The target is a glyoxalase from Bacillales.

Target sequence: MTEYLESIHHVQLAAPVGGEEKARRFYKDILGFTEVEKPAQMRANGGCWFEQGSISLHIGIETPFVPAERAHPALYTSHLEDLAERLQQYQIDVEFDTRYEGYKRFYVYDPFRNRIEILQRES

Starting minibinder sequence: SRRERRYRQIEQLARRLVRKSRGDRANRSVYKLVLRQVRKAAKRGDDQLLEIAYSILRRRLKKTGKDKRALRRLERI

A model of the two together, with the target as the first chain:
């Protein structure tokens, strides 16, 4: 069987109108993403694009916006405990979960209540 | 049991650190996270969650350097 798909190119999440500065505070300032320039043809739509390592994350403006209850991206880290500590220092609660054998992980919510999973393989 | 003793010892240390960190909001928030996870781990018998909480606590104590006695106590548990 042909393998038609290779990898994730980017993840698209959404935010309400005017959410760009909150997105920057969370994704850039706290999570350590770098903001990258959007193509000129897409700038009028608002939103922000972010990159970190091999991760490409797009925050698009959506109106009306309602966060998904279950749908979420999952991002690998090799610094799970340090990242959880950092988030707590910014008063952002994390929800640890140990039900996925072979992994340690937590959930965190961005300013718009998008659910994000952060995980690391157990050594 | 030895397992129950380990949960109790880490919980007691975390609770003490929450109290001692009054006035340091960021640091206190981290110790509260640890305390919450240790209590959840104990209730569920979740050793993996306990070790995550232990790791967070140890890293925080090393970074702050404010309570070398607490760090030594933790590492002996």
């Amino acid at each position: 069987m042909t393998e038609y798909l290779e990898s994730i190119h980017h993840v698209q999440l959404a935010a309400p109108v005017g959410g760009e500065e909150k997105a920057r505070r969370f994704y850039k300032d706290i999570l350590g993403f770098t903001e990258v320039e959007k193509p000129a043809q897409m700038r009028a739509n608002g939103g922000c694009w972010f990159e970190q390592g091999s991760i490409s994350l797009h925050i698009g403006i959506e109106t009306p916006f309602v966060p998904a209850e279950r749908a979420h991206p999952a991002l690998y880290t090799s610094h799970l405990e340090d990242l959880a500590e950092r988030l707590q220092q910014y008063q952002i609660d994390v929800e640890f979960d140990t039900r996925y054998e072979g992994y340690k992980r937590f959930y965190v919510y961005d300013p718009f209540r998008n659910r994000i999973e952060i995980l690391q393989r157990e050594s | 049991s030895r397992r129950e003793r380990r949960y109790r010892q880490i919980e007691q240390l975390a609770r003490r650190l929450v109290r001692k960190s009054r006035g340091d909001r960021a640091n206190r928030s981290v110790y509260k996270l640890v305390l919450r996870q240790v209590r959840k781990a104990a209730k569920r018998g979740d050793d993996q969650l306990l070790e995550i909480a232990y790791s967070i606590l140890r890293r925080r104590l090393k970074k702050t350097g404010k309570d070398k006695r607490a760090l030594r106590r933790l590492e002996r548990i």

Every structure and outcome here is a computed prediction, and none has been confirmed by experiment.

The first mutant is Arg59→Lys + Lys63→Glu, and the predicted verdict is detrimental. Both edits lie in the binder's third helix, facing an acidic patch on the target. Lys59 keeps the salt bridge to the target's Asp82 but gives up arginine's contact with Glu81. Lys63 had paired with the target's Asp82 and Glu85, whereas Glu63 puts a negative charge beside Glu85. Trading attraction for repulsion is the likeliest cost. The starting design remains the incumbent.

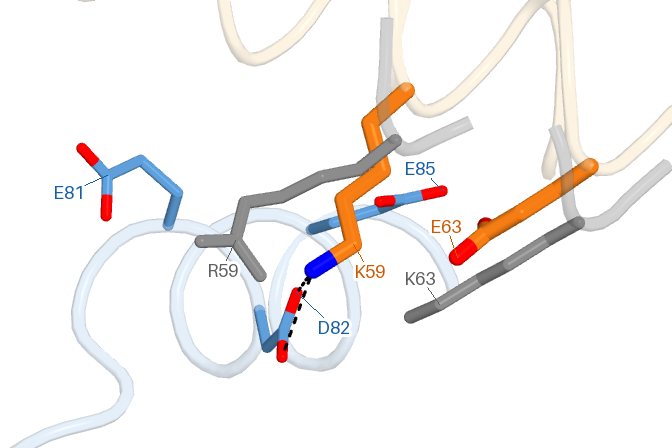
Arg59→Lys + Lys63→Glu near the target's Glu81, Asp82 and Glu85, with old side chains in gray, new ones in orange and target residues in blue. The close-ups each come from a single predicted structure, whose polar contacts are dashed; the text goes by what most predictions agree on, which may be fewer bonds.

For Ala26→Asn + Arg36→Ala, both in the second helix, the predicted binding outlook is neutral. Ala26 rests against the target's Gln89, which Asn26 only grazes. Arg36 has just a glancing contact with the target's Gln88 and Asp93, so alanine has little to lose in this pose. The binder's Ser29 drops its hydrogen bonds to Gln88 while its Ser55 gains one to Glu81, perhaps in compensation. Neither edit is kept.

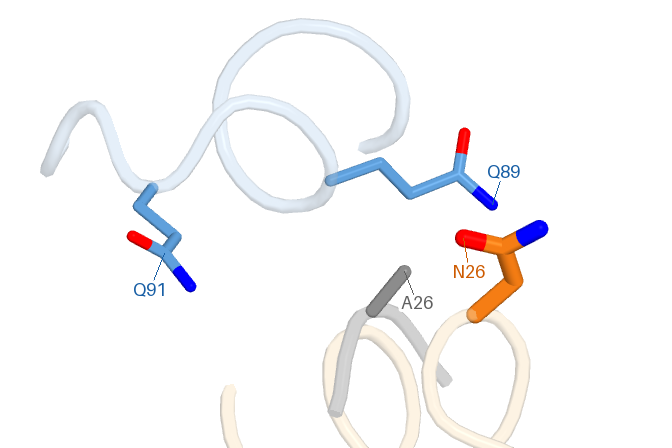
Ala26→Asn beside the target's Gln89 and Gln91.

If Tyr54→Arg + Leu57→Ala is introduced, the model expects essentially no change in binding. These third-helix positions make no lasting contact with the target before or after, which probably explains why such different side chains are tolerated. The incumbent stays.

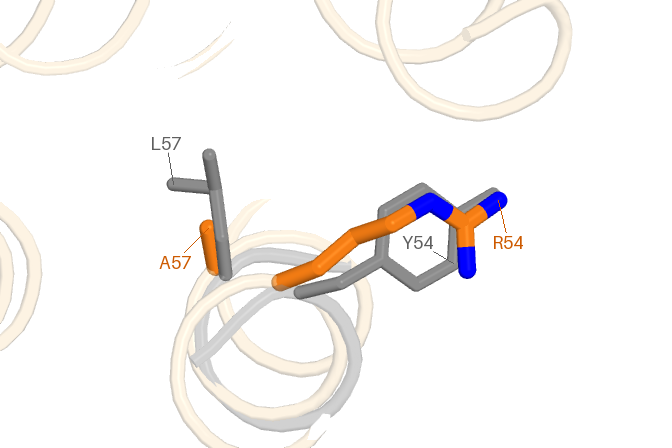
Tyr54→Arg + Leu57→Ala, with no target residue near enough to be drawn.

With Val30→Leu + Ile56→Tyr, the binder is predicted to grip the target far worse, and the model cannot place it reliably. In the incumbent, Val30 on the second helix lies against the target's Glu85, and Ile56 on the third against Glu81 and Phe96. Both replacements are larger, so crowding is plausible, though either could be responsible. The mutant is discarded.

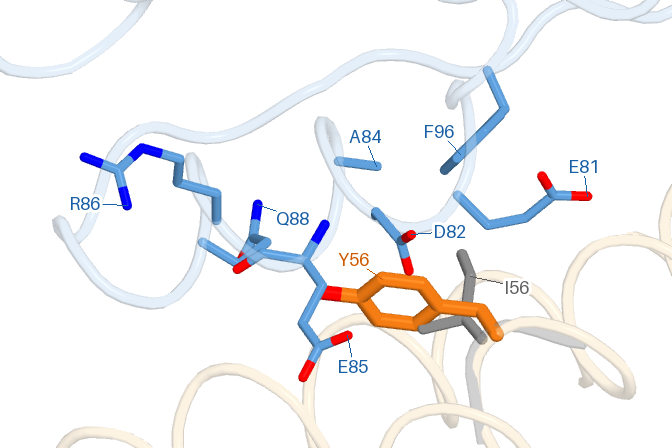
Ile56→Tyr laid onto the earlier design's pose, among target residues including Glu81, Ala84, Glu85 and Phe96.

Per the model, binding after Ser29→Gln + Leu33→Pro moves downward. Ser29 hydrogen-bonds to both the side chain and the backbone of the target's Gln88; the longer Gln29 instead leans on Gln91. Leu33 spans the target's Gln88, Val94 and Phe96, while Pro33 reaches only Gln88. Proline also lacks the backbone NH that a helix relies on. Polar anchoring and hydrophobic contact are lost together, and both may matter. The incumbent is unchanged.

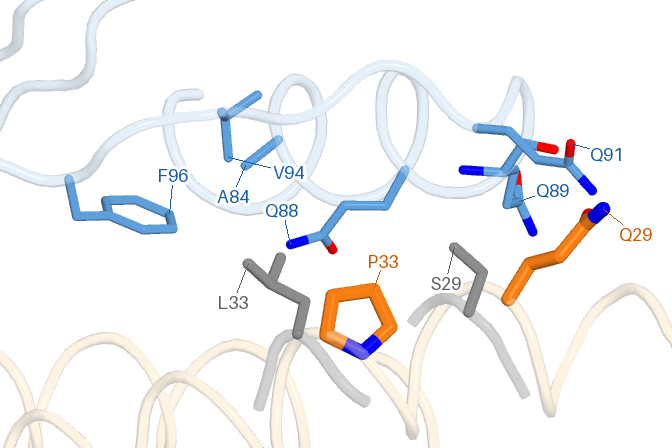
Ser29→Gln + Leu33→Pro facing the target's Gln88, Gln91, Val94 and Phe96.

For the Ala26→Leu + Arg60→Met mutant, predicted affinity declines sharply, and no dependable binding arrangement emerges. The edits put a branched hydrophobic group where Ala26 met the target's polar Gln89, and remove the charge with which Arg60, on the third helix, paired with the target's Glu85. Without a trustworthy structure, the cause stays open. Both edits are dropped.

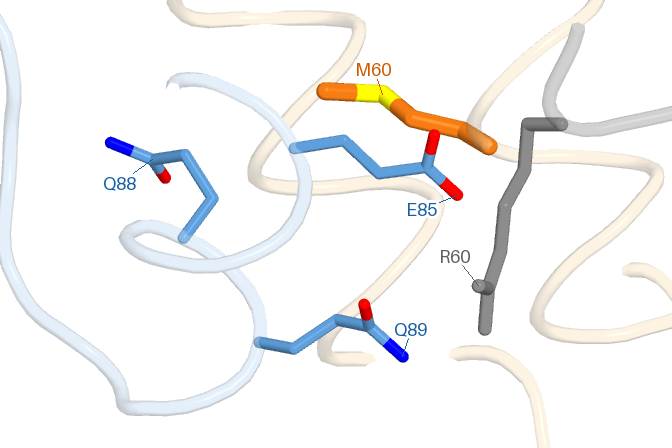
Arg60→Met laid onto the earlier design's pose, near the target's Glu85, Gln88 and Gln89.

Next comes Ala26→Tyr + Val30→Lys + Asp46→Ser, which is computed to be strongly detrimental and leaves the binder's placement uncertain. Ala26 and Val30 are compact residues against the target's Gln89 and Glu85, and Asp46, in the loop before the third helix, hydrogen-bonds to its Thr98. Lysine might seem a natural partner for Glu85, but any benefit could be masked by added bulk or a disturbed loop contact. Nothing carries forward.

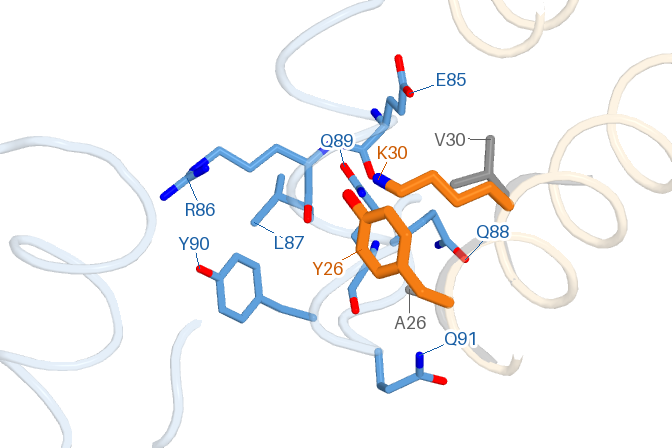
Val30→Lys + Ala26→Tyr laid onto the earlier design's pose, near target residues including Glu85, Gln88, Gln89 and Gln91.

For Gln48→Lys + Lys63→Arg, the predicted binding outlook is positive. Near the start of the third helix, Lys48 preserves glutamine's contacts with the target's Thr98 and Tyr103 backbone, and turns a hydrogen bond with Glu122 into a salt bridge. Farther along, Arg63 maintains the bridges to the target's Asp82 and Glu85. The binder's Lys40 also gains a hydrogen bond to the Phe96 backbone. The new charge pair is an attractive explanation, although the edits are not separated. This mutant becomes the incumbent.

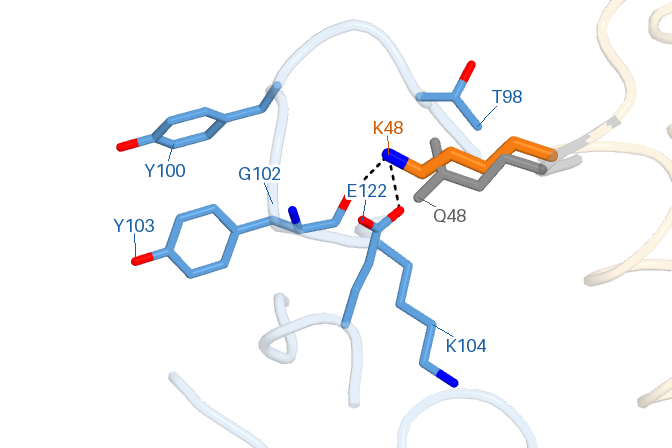
Gln48→Lys among target residues including Thr98, Tyr103 and Glu122.

If Ala26→Lys + Ser55→Arg is introduced, the expected verdict for binding is improvement. Lys26 still lies against the target's Gln89, so this site can take a long, flexible side chain. On the third helix, Ser55 only brushed the target's Glu81, whereas Arg55 forms a salt bridge with it, at the price of approaching the target's positive Lys104. The binder's Arg36 also trades a bridge with Asp93 for hydrogen bonds to Gln88 and the Val94 backbone. The gains apparently outweigh the costs, and both edits join the incumbent.

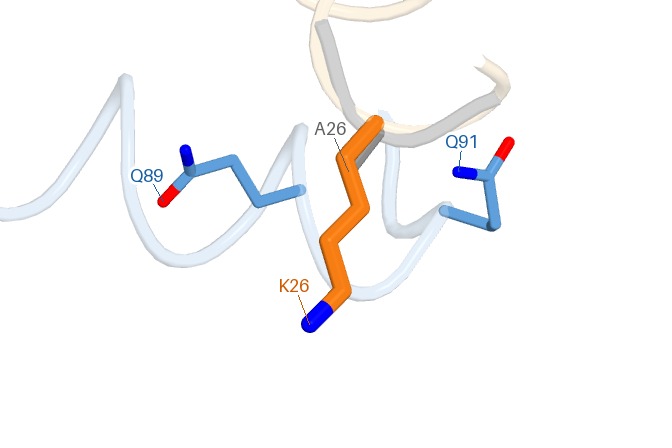
Ala26→Lys beside the target's Gln89 and Gln91.

With Asp46→Glu + Ile52→Leu, the modelled grip is far worse, and the binder has no convincing docked position. Both edits look conservative. Yet glutamate lengthens the side chain that hydrogen-bonds to the target's Thr98, and leucine moves the branch point of the third-helix residue touching its Phe96. Exact shape may matter at one or both sites. The incumbent stands.

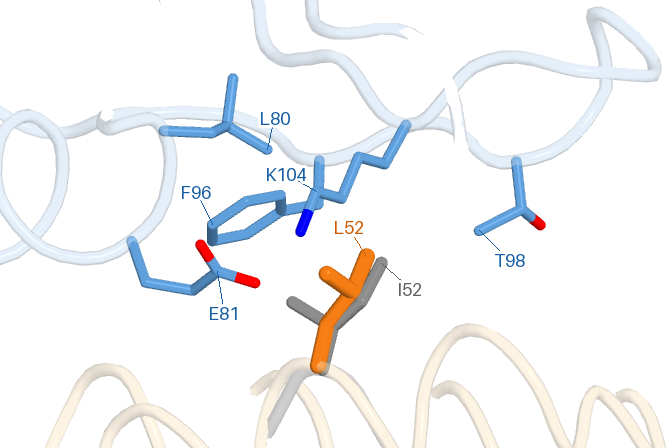
Ile52→Leu near target residues including Phe96, Thr98 and Lys104.

Per the model, binding after Arg22→Lys + Arg60→Leu moves neither up nor down. Binder position 22 sits in a loop and has no stable target contact with either residue. Leu60 gives up the salt bridge to the target's Glu85 but still lies against that side chain. The bridge therefore seems dispensable, perhaps because the binder's Arg63 also pairs with Glu85. This casts some suspicion on Leu26 in the earlier Ala26→Leu + Arg60→Met mutant. Neither edit is adopted.

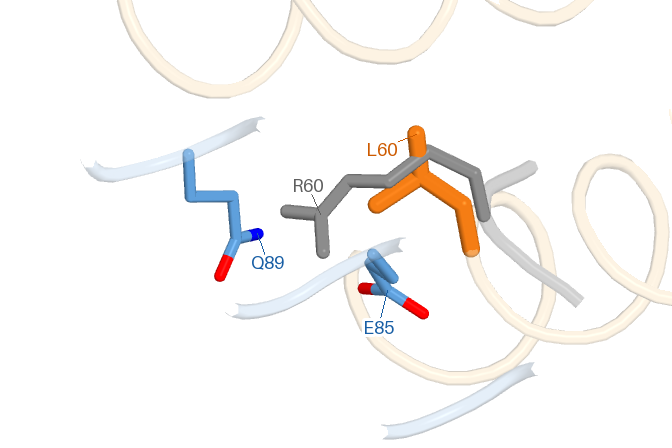
Arg60→Leu near the target's Glu85 and Gln89.

For the Arg16→Glu + Tyr54→His + Arg60→Ala mutant, predicted affinity improves. Position 16, in the first helix, and position 54 have no persistent target contact in either form. Ala60 loses the salt bridge and scarcely reaches the target's Glu85. Elsewhere, the binder's Arg55 settles against Glu81 while its Arg63 lets go of Asp82. These contacts do not explain the gain, though they again suggest that Arg60 is unnecessary. All three edits enter the incumbent.

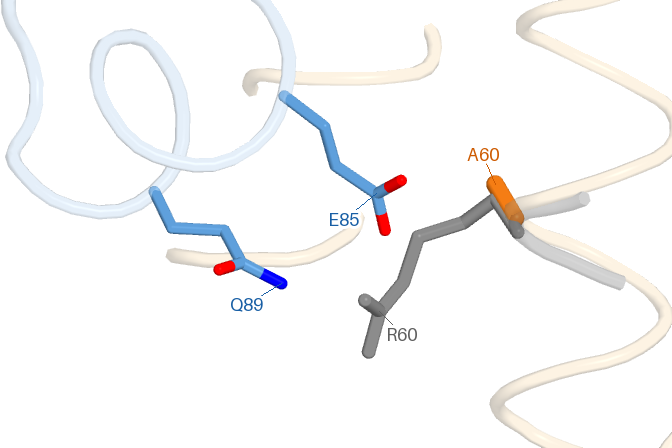
Arg60→Ala near the target's Glu85 and Gln89.

The mutant Lys40→Arg + Arg59→Asn is predicted to be inconsequential. On the second helix, Arg40 retains the hydrogen bond to the target's Phe96 backbone but loses lysine's salt bridge with Glu95. Asn59 replaces a salt bridge to the target's Asp82 with a hydrogen bond. Polar contact may be enough at these sites, or new contacts from the binder's Leu49 to Phe96 and Ile52 to Lys104 may offset the losses. The incumbent is retained.

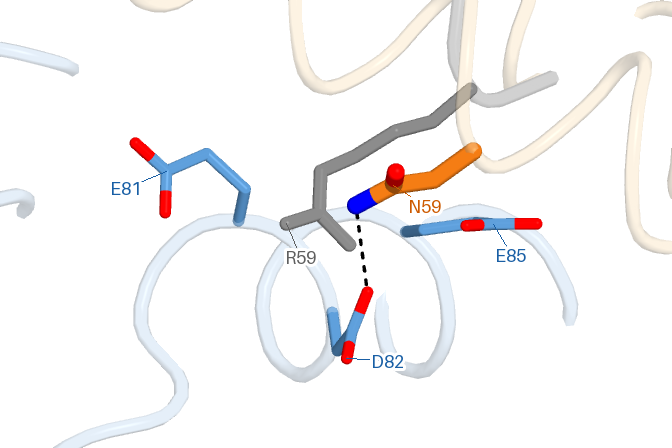
Arg59→Asn facing the target's Glu81, Asp82 and Glu85.

For Lys26→Ala + Arg63→Lys, which restores two starting residues, the predicted binding outlook is negative. Locally little changes: Ala26 still touches the target's Gln89, and Lys63 still pairs with its Glu85. The losses appear at the target's Gln88, where the binder's Ser29 loosens and Arg36 gives up a hydrogen bond. One or both of the longer side chains may help seat the binder as a whole. Lys26 and Arg63 stay.

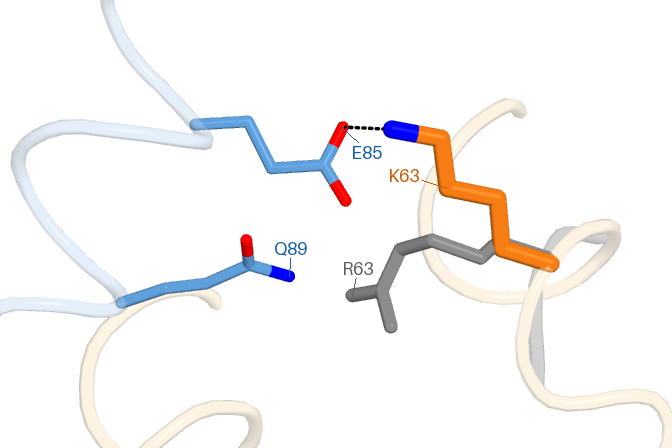
Arg63→Lys near the target's Glu85 and Gln89.

If Ser29→Leu + Arg55→His + Ile56→Val is introduced, the model expects severe impairment of binding. Leu29 touches the target's Gln88 and Gln91 but has no hydroxyl to reproduce serine's hydrogen bonding. His55 offers the target's Glu81 a hydrogen bond in place of a salt bridge, and the shorter Val56 no longer reaches its Phe96. The binder's Arg25 also leaves Gln91. Several anchors weaken at once, so no single edit can be blamed. The mutant is set aside.

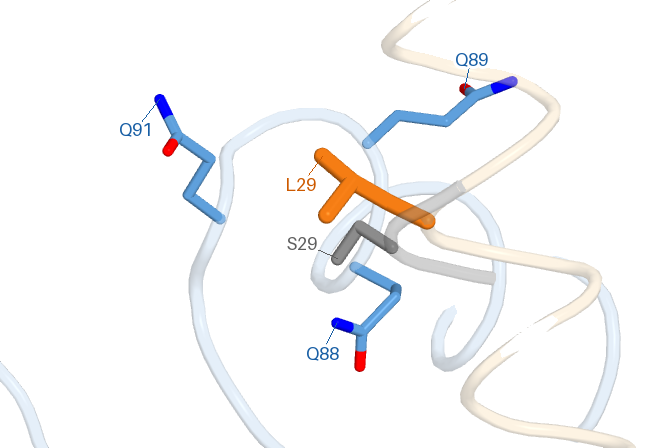
Ser29→Leu beside the target's Gln88, Gln89 and Gln91.

With Lys48→Tyr + Ile52→Tyr, the binder is expected to hold the target far worse, and the model finds no credible fit. Tyr48 cannot supply lysine's charge to the target's Glu122, and Tyr52 puts a broad ring where isoleucine met the target's Phe96. An aromatic partner for phenylalanine sounds appealing, but there may be no room for one. The incumbent keeps both residues.

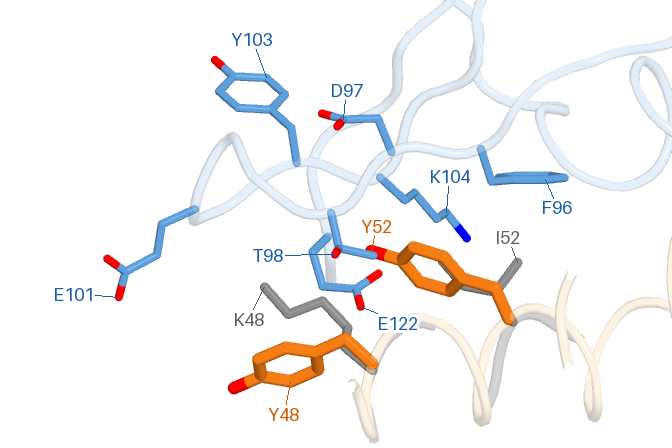
Ile52→Tyr + Lys48→Tyr among target residues including Phe96, Thr98, Lys104 and Glu122.

Per the model, binding after Leu33→Tyr + Gln37→Leu + Arg55→Gln drops steeply, with no reliable complex to inspect. In the incumbent, Leu33 fits against the target's Gln88, Val94 and Phe96. One turn along the second helix, Gln37 hydrogen-bonds to the target's Glu95 and Phe96 backbone, while Arg55 pairs with Glu81. The edits add bulk, remove hydrogen-bonding groups and neutralize a charge, any of which could contribute. None is kept.

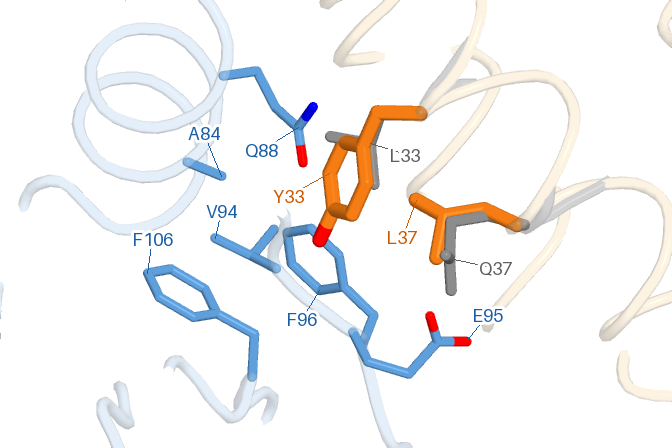
Leu33→Tyr + Gln37→Leu laid onto the earlier design's pose, near target residues including Gln88, Val94, Glu95 and Phe96.

For the Gln37→Leu + Lys48→Gln mutant, computed affinity declines. Leu37 still touches the target's Phe96 but cannot hydrogen-bond to its backbone or to Glu95, and the binder's Leu33 slips off Phe96. Gln48 returns to hydrogen bonds with the target's Glu122 and Tyr103 backbone, without the salt bridge, consistent with a preference for lysine here. Leu37 is compatible with a defined complex in this mutant, so it probably does not explain the previous collapse alone. The incumbent holds.

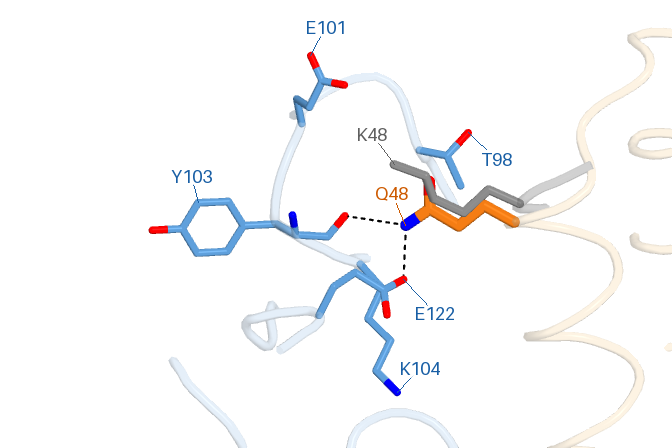
Lys48→Gln near target residues including Thr98, Tyr103 and Glu122.

The mutant Asp46→Glu + Leu49→Val is predicted to be strongly detrimental, and its position on the target is unresolved. Both original residues meet the target's Thr98, Asp46 through a hydrogen bond and Leu49, on the third helix, through close packing. Valine is shorter than leucine and less suited to a helix. Glu46 has now appeared in two heavy losses, which makes it suspect, although it is never tested alone. The edits are rejected.

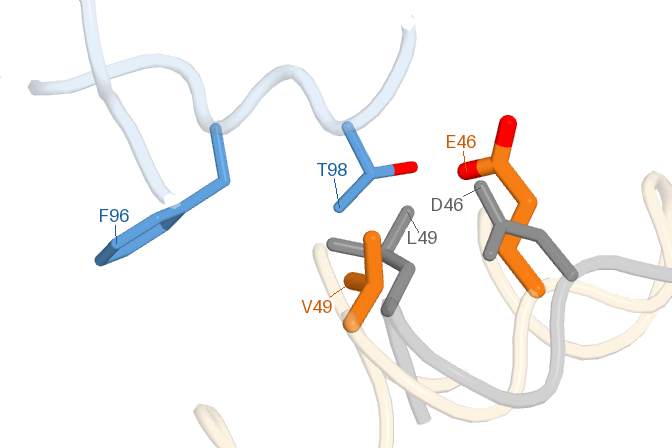
Leu49→Val + Asp46→Glu near the target's Phe96 and Thr98.

The best design overall is therefore the incumbent carrying Arg16→Glu + Ala26→Lys + Gln48→Lys + Tyr54→His + Ser55→Arg + Arg60→Ala + Lys63→Arg. It is predicted to bind far better than the start, and its interface is modelled with confidence.

Final sequence: SRRERRYRQIEQLARELVRKSRGDRKNRSVYKLVLRQVRKAAKRGDDKLLEIAHRILRRALKRTGKDKRALRRLERI

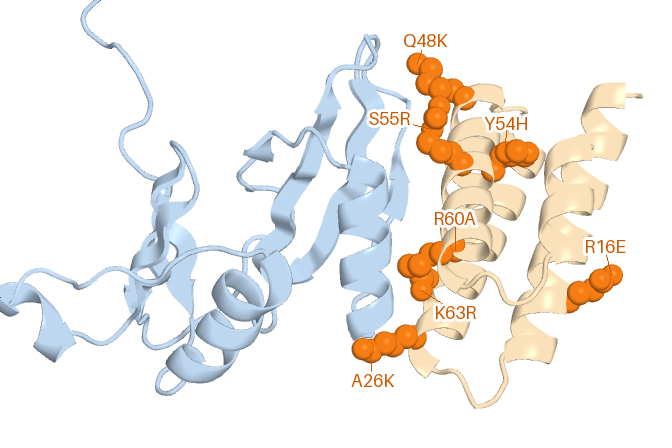
The final complex, with the target in pale blue, the binder in pale orange and the side chains that differ from the start as orange spheres.

The predictions favor a binder whose second and third helices surround the target's Phe96 with closely fitted aliphatic side chains: Leu33, Ile52 and Ile56, flanked by Val30 against the target's Glu85 and Leu49 against its Thr98. Around these they favor precise polar partners, namely a small Ser29 for the target's Gln88, Gln37 for Glu95 and the Phe96 backbone, and Asp46 for Thr98. The binder's Arg25 and Lys26 cover the target's Gln91 and Gln89, and its Arg36 reaches Gln88, Asp93, Val94 and Glu95.

The target's acidic residues appear to want long, positive side chains, with Lys48 at Glu122, Arg55 at Glu81 and Arg63 at Glu85. Not every salt bridge is needed, however: binder positions 40 and 59 tolerate other polar residues, and position 60 can be alanine. Positions 16, 22, 54 and 57 make no steady contact.

The predictions argue against a negative charge at binder position 63, proline within the second helix, leucine or tyrosine at 26, aromatic rings at 33, 48, 52 or 56, and loss of the hydrogen bonding at 29 or 37. Even modest reshaping at 30, 46, 49, 52 or 56 looks risky. Since every mutant combines edits, each of these preferences is an inference from the pattern as a whole.